Biochemist: This site on the ferric uptake regulation protein mixes acidic and basic side chains with exposed leucine and tyrosine. How does a nanobody cover the greasy parts while accommodating the charges beside them?

The target sequence is: MKRAKKKIFADFIAQRGLKTTKQRDIILDSFLSSDRHLSIEDLYLKLRAKHPNIGYATVYRTLKLFAEAGLAREMQFGDGQTRYEHVGEGEHHDHLVCTRCGHIEEFENETIEKLQDEVANSRGFLIERHRLELYGLCSGCRK

The starting nanobody is: QVQLQESGGGLVQAGGSLRLSCAASGNTFSLSALGWYRQAPGKEREFVAAISRSGVTAYADSVKGRFTISRDNAKNTVYLQMNSLKPEDTAVYYCASIRQLYWGQGTQVTVSS

The predicted pose of the binder on its target:
């Protein structure tokens, strides 16, 4: 719940010897109401309509605190963008990334996972973890 | 190296319209958001509008409802449609990355009464 995540963050801030700030609370509310994957720039622009005094650096530092508090997962993709994902999703999702608009779709396919294991086993590897990212054009950008 | 090139400025009468363009060249993969800023003589540069690669927009209150920002990701180009122009909109308009790491050279917009 949103209220529980606010408490987790407040407890984390207190444990670090930091004081709560109005700007951090505003950023947290916007993050929790945002899409599952969001860039720093998307969050920054969403905030600017009502809170133009919140700078890009403040948004960046606050997202880092969310990741340290366990509320967000920082994801670095090969399209040159870092995105933040709400914690609570499985660790095994693979990603389709649109190189034109940056749209992300998660997917999971057992046949692909079996083929990954087959390739690794045939070369003497045991897979401990994997990350698969496929880059291309989404249906909207293909036109 | 990223380069930003503005076009579309000019002289227009109050109530008129202009459309500014900002073409990005170079390594545009790292540019997730572009925006427009303006600076009138003797004043500080101020934010006008911005748009992210995914289409999220923001506007300054002074232009909301009159200006529309858009982008064509295939052309790496951002547009600012300026309607209902006022003499107060007179300024040099700059295209810039939202982090303000890259700036265009600016294009003059002059609105006469």

Structural biologist: We can compare each trial with its parent, the best design so far. All structures and binding outcomes here are computed rather than measured. Numbering is sequential along each chain, with no antibody scheme.

Biochemist: Predict the consequence of Arg99Ile, in the binder's CDR3, for target engagement.

Structural biologist: Predicted engagement is weaker. Isoleucine keeps arginine's contact with target Tyr56 and adds Glu41. Elsewhere, however, binder Ala33, Arg53 and Ile98 lose their respective contacts with target Glu41, Asp79 and Tyr44. Arginine may help seat the wider interface, and it stays.

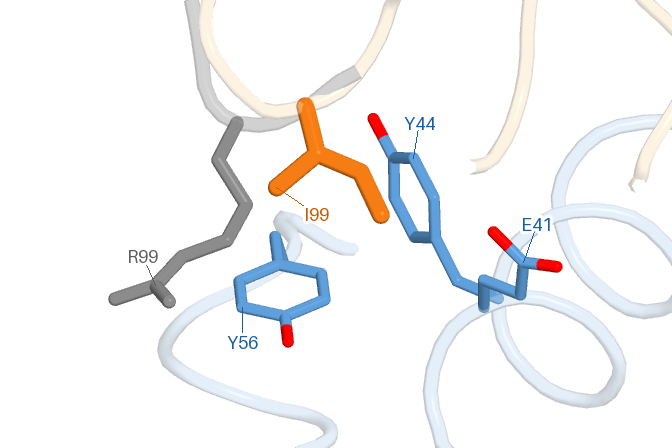
Arg99Ile is shown with the old side chain gray, the new one orange, and target Glu41, Tyr44 and Tyr56 blue. The close-ups each come from a single predicted structure, whose polar contacts are dashed; the discussion ignores those that don't recur across predictions.

Biochemist: True or false: Arg53Tyr, in CDR2, would outperform the parent in binding.

Structural biologist: True, it is predicted to outperform it. Arginine forms a salt bridge with target Asp79 and touches Cys101, but lies near the positive Arg83. Tyrosine instead rests against target Gln81 and Gly102. Ring packing and relief from charge repulsion plausibly outweigh the lost salt bridge. Tyr53 is carried forward.

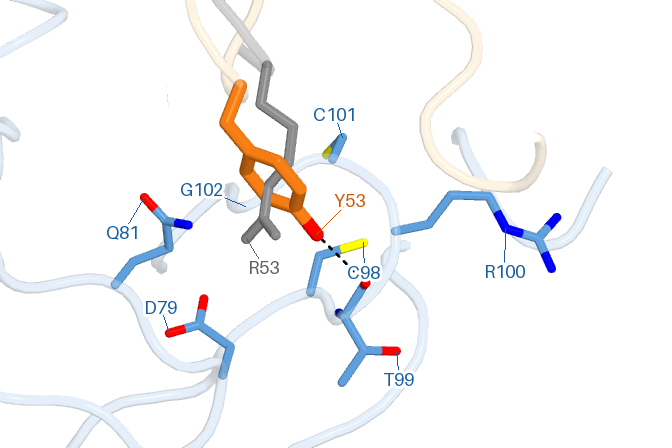
Arg53Tyr is shown with target Asp79, Gln81, Cys101 and Gly102.

Biochemist: Would Phe29Leu in CDR1 with Ser52Arg in CDR2 make a better or a worse binder?

Structural biologist: A far worse binder, by prediction. In the parent, Phe29 only grazes target Asp79, Gly80 and Gln81, while binder Ser52 touches target Glu41 and hydrogen-bonds to Asp42. The variant has no reliable pose. Arginine may be too large despite the nearby acids, but either mutation could be responsible.

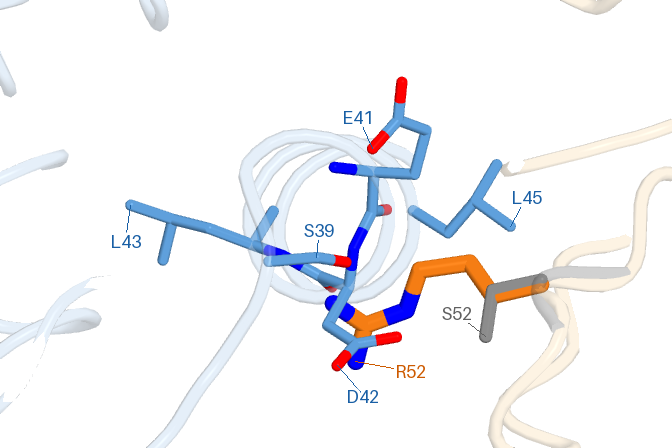
Ser52Arg is laid onto the parent's pose beside target Ser39, Glu41, Asp42 and Leu45.

Biochemist: What happens to engagement with Tyr53Arg and Val56Ile, both in CDR2?

Structural biologist: It is expected to weaken. Arginine regains the salt bridge to target Asp79 and hydrogen-bonds to the backbone of Thr99 and Arg100. Isoleucine keeps valine's contacts with target Asp42 and Leu45 and adds Lys46. These gains may not repay the loss of tyrosine's packing, although isoleucine could carry its own cost.

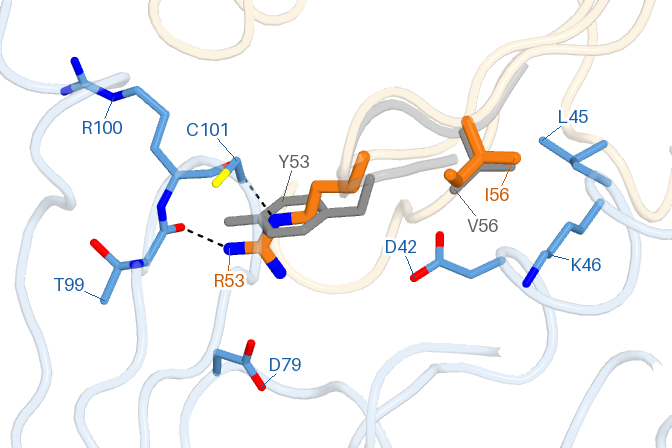
Tyr53Arg and Val56Ile appear with target Asp42, Leu45, Lys46, Asp79, Thr99 and Arg100.

Biochemist: True or false: Ser30Arg, in CDR1, would bind better than the parent.

Structural biologist: False, it is predicted to underperform. Neither side chain makes steady contact with the target. Elsewhere new hydrogen bonds appear, but binder Ser52 loses its packing against target Glu41, and binder Tyr53 against target Gln81. Any cost seems indirect, since the position itself offers no explanation.

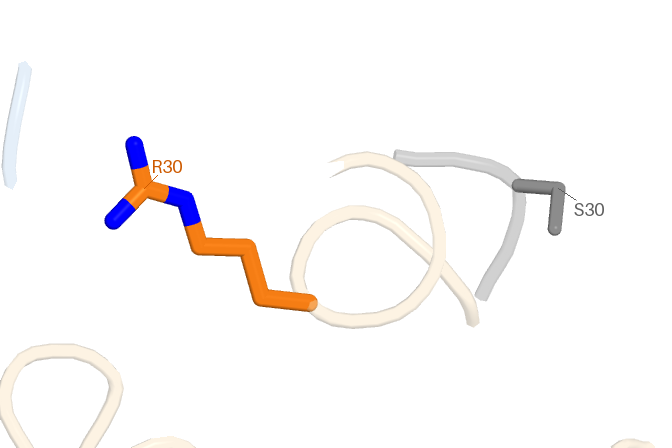
Ser30Arg is shown with the parent laid onto the new pose and no target residue close enough to draw.

Biochemist: Does Ser32Asn, also in CDR1, make the binder better or worse?

Structural biologist: Neither; predicted binding stays comparable. Serine sits against target Glu41 and hydrogen-bonds to it, whereas asparagine only brushes Glu41 and Gln81. That bond seems to contribute little, perhaps because water can replace it. The parent keeps serine.

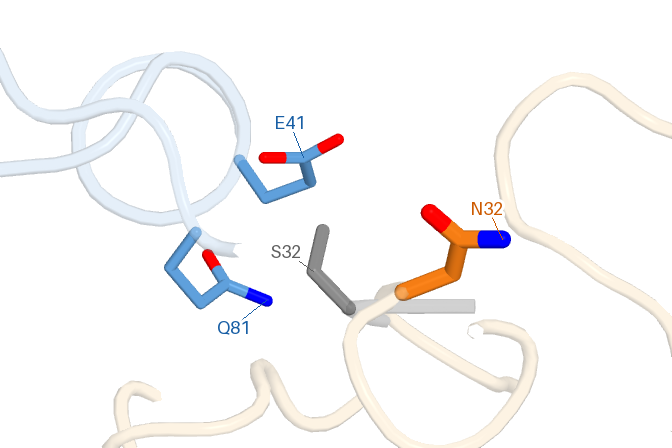
Ser32Asn appears beside target Glu41 and Gln81.

Biochemist: Predict how Ser32Thr in CDR1 and Tyr53Asp in CDR2 together affect engagement.

Structural biologist: Computed engagement is much weaker. Threonine preserves the hydrogen bond to target Glu41 and also touches Gln81. Aspartate hydrogen-bonds to target Gln81 but gives up the ring's packing there and at Gly102. I suspect the exchange of a broad ring for a small charged group, though this trial does not separate the mutations.

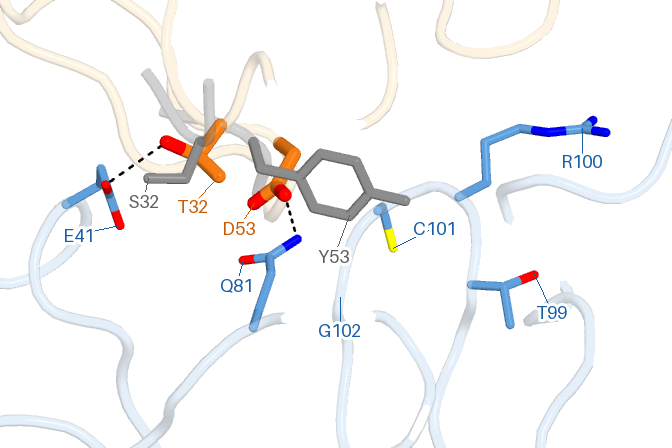
Ser32Thr and Tyr53Asp are shown with target Glu41, Gln81, Cys101 and Gly102.

Biochemist: True or false: the CDR2 pair Ser52Tyr and Tyr53Asn would outperform the parent.

Structural biologist: False, it is expected to bind far worse. No trustworthy pose emerges, so the new contacts are unknown. The pair removes both the serine that bonds to target Asp42 and the ring that covers Gln81 and Gly102. Crowding at binder position 52 and lost packing at 53 are both plausible.

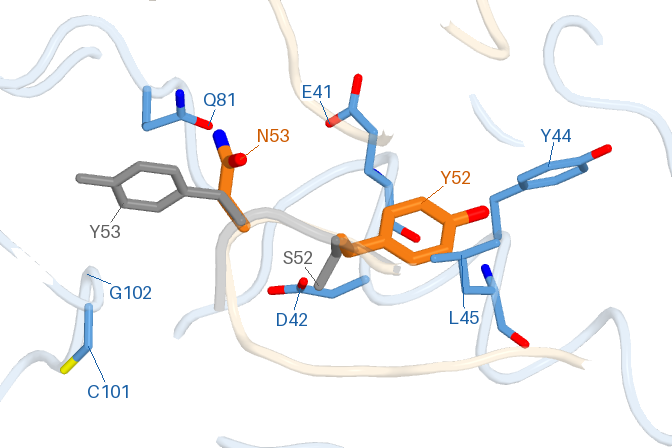
Ser52Tyr and Tyr53Asn are laid onto the parent's pose near target Glu41, Asp42, Leu45, Gln81 and Gly102.

Biochemist: Is the binder better or worse with Ser32Ala in CDR1?

Structural biologist: Neither; modelled binding is about the same. Alanine still lies against target Glu41 but has no hydroxyl to bond with it. This again suggests that the serine's hydrogen bond is dispensable. The parent is unchanged.

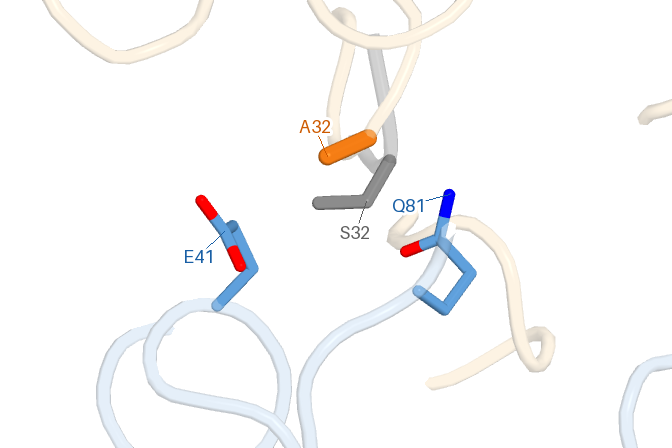
Ser32Ala is shown beside target Glu41 and Gln81.

Biochemist: What consequence does Tyr53Phe, in CDR2, have for engagement?

Structural biologist: Probably none, according to the prediction. Phenylalanine covers target Gln81 and Gly102 just as tyrosine does. Because this mutation removes only the hydroxyl, it points to the aromatic ring as the useful part. Tyrosine stays.

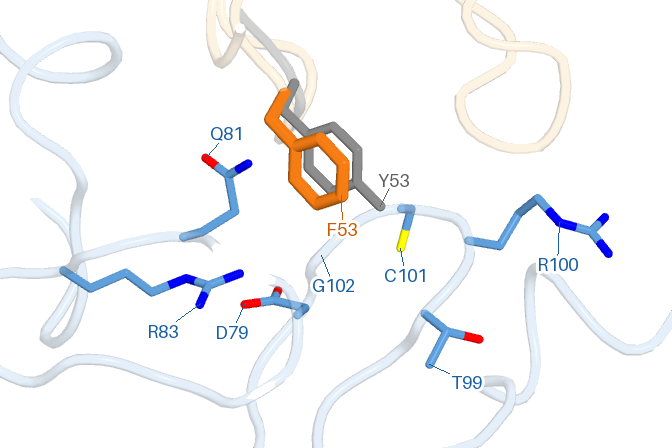
Tyr53Phe appears with target Asp79, Gln81, Arg83 and Gly102.

Biochemist: True or false: Ala50Ile, in CDR2, would beat the parent at binding.

Structural biologist: False, it is predicted to fall far short. Alanine's methyl group meets target Leu45, and the isoleucine variant cannot be placed with confidence. A larger hydrophobic group can suit a leucine partner when there is room, but a branched side chain here probably holds the surfaces apart.

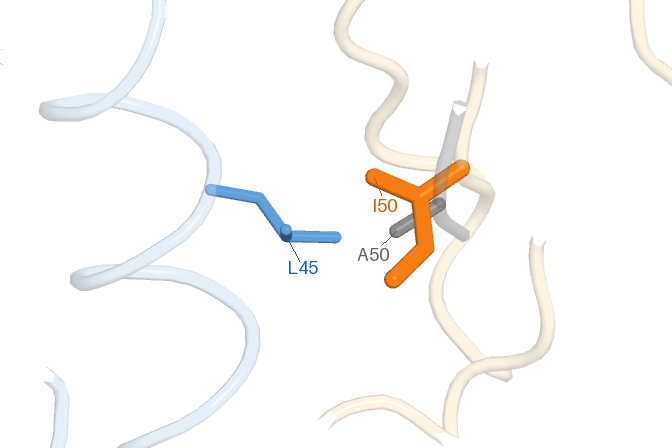
Ala50Ile is shown next to target Leu45.

Biochemist: Would Ser52Leu, in the same loop, give a better or a worse binder?

Structural biologist: A much worse one in the prediction, with no dependable pose. Leucine is bulkier and cannot replace serine's hydrogen bond to target Asp42. This mutation stands alone, so it supports the idea that large residues at binder position 52 also hurt the earlier pairs.

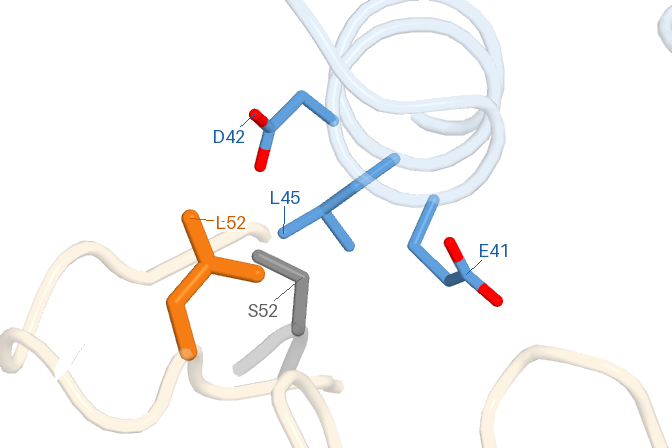
Ser52Leu appears with target Glu41, Asp42 and Leu45.

Biochemist: Predict the effect on engagement of Phe29Thr with Ser32Asn, both in CDR1.

Structural biologist: Predicted engagement is stronger, and both mutations are carried forward. Threonine, like phenylalanine, only skims target Asp79, Gly80 and Gln81. Asparagine now nestles against target Glu41 and Gln81, trading serine's hydrogen bond to the former for one to the latter. Since Ser32Asn alone ties, threonine may let the loop settle so that the two amides meet. Phe29Thr is untested alone, so it might also help independently.

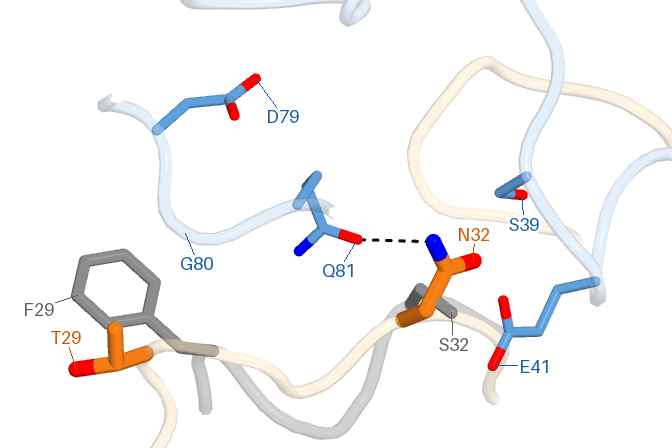
Phe29Thr and Ser32Asn are shown with target Glu41, Asp79, Gly80 and Gln81.

Biochemist: True or false: Thr29Ile in CDR1 with Ser52Ala in CDR2 would outperform this new parent.

Structural biologist: False, its computed binding is far worse. Isoleucine makes firmer contact with target Gly80, but alanine loses the hydrogen bond to Asp42 and scarcely reaches that helix. Binder Asn32 also stops packing against target Gln81. Small size alone may be insufficient at binder position 52, though both mutations could contribute.

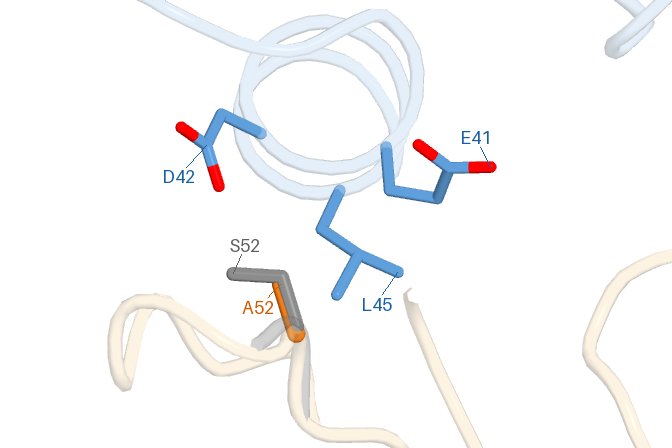
Ser52Ala is shown with target Glu41, Asp42 and Leu45.

Biochemist: Do Ser30Tyr and Leu31Phe, in CDR1, turn it into a better or a worse binder?

Structural biologist: A worse binder, as modelled. The serine lightly touches target Gly80 and Gln81, and the leucine's backbone hydrogen-bonds to Gln81. Neither aromatic replacement holds a steady contact, and binder Asn32 loses its packing against target Gln81. The rings may shift the loop away from its partner.

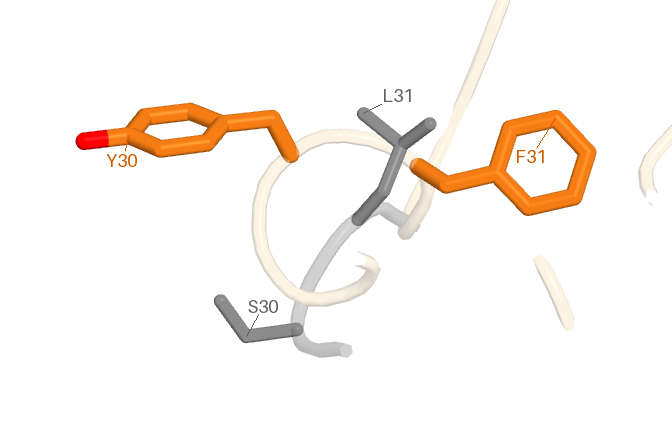
Ser30Tyr and Leu31Phe are shown with the parent laid onto the new pose and no target residue near enough to draw.

Biochemist: How does engagement respond to Ser52Thr with Tyr53Arg in CDR2?

Structural biologist: It is predicted to weaken. Threonine keeps serine's contacts, including the hydrogen bond to target Asp42, and adds Leu45. Arginine touches target Cys101 in place of Gln81 and Gly102, with no salt bridge. Losing the ring is a likely cause, consistent with the single Arg53Tyr mutation, but threonine's own effect is unresolved.

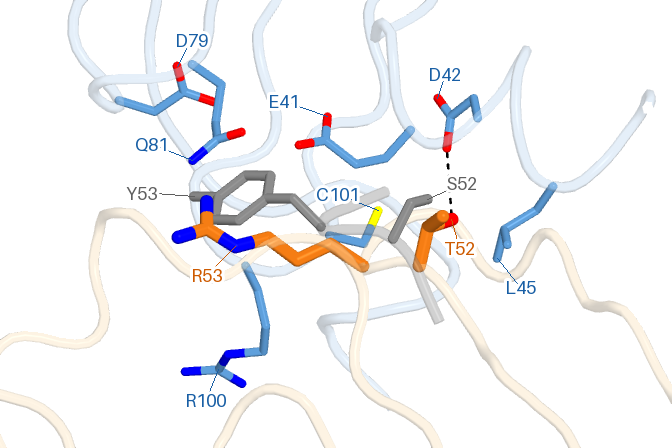
Ser52Thr and Tyr53Arg appear with target Glu41, Asp42, Leu45, Gln81 and Cys101.

Biochemist: Which design comes out best overall?

Structural biologist: The one carrying Phe29Thr, Ser32Asn and Arg53Tyr. It is predicted to bind far better than the start, with a confidently modelled interface.

Its sequence is: QVQLQESGGGLVQAGGSLRLSCAASGNTTSLNALGWYRQAPGKEREFVAAISYSGVTAYADSVKGRFTISRDNAKNTVYLQMNSLKPEDTAVYYCASIRQLYWGQGTQVTVSS

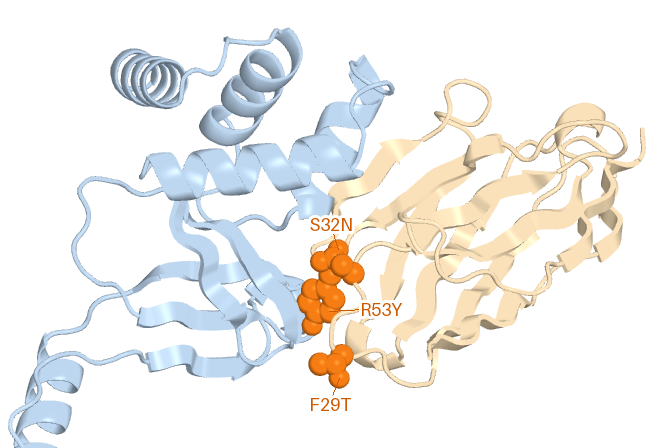
The final complex has the target pale blue and the binder pale orange, with the side chains from Phe29Thr, Ser32Asn and Arg53Tyr as orange spheres.

Biochemist: What does this target want from a binder?

Structural biologist: The predictions favor compact side chains against the target helix bearing Glu41, Asp42 and Leu45. That means alanine at binder position 50 and a small hydrogen-bond donor, serine, at 52. Next door at 53 they favor an aromatic ring, tyrosine or phenylalanine, against target Gln81 and Gly102. In the binder's CDR1, they favor Thr29 together with Asn32, with the asparagine and the backbone of Leu31 both bonding to target Gln81.

Around that core, binder Ser54 bonds to target Asp42, and binder Phe47, Val56, Ala58 and Ile98 cover target Tyr44, Leu45 and Arg48, though none of these is tested alone. Binder Arg99, against target Tyr56, is preferred over isoleucine.

The predictions argue against bulk at binder positions 50 and 52, charged residues at 53, and the larger side chains tried at 30 and 31. An added salt bridge or contact is worth having only if the rest of the interface still fits.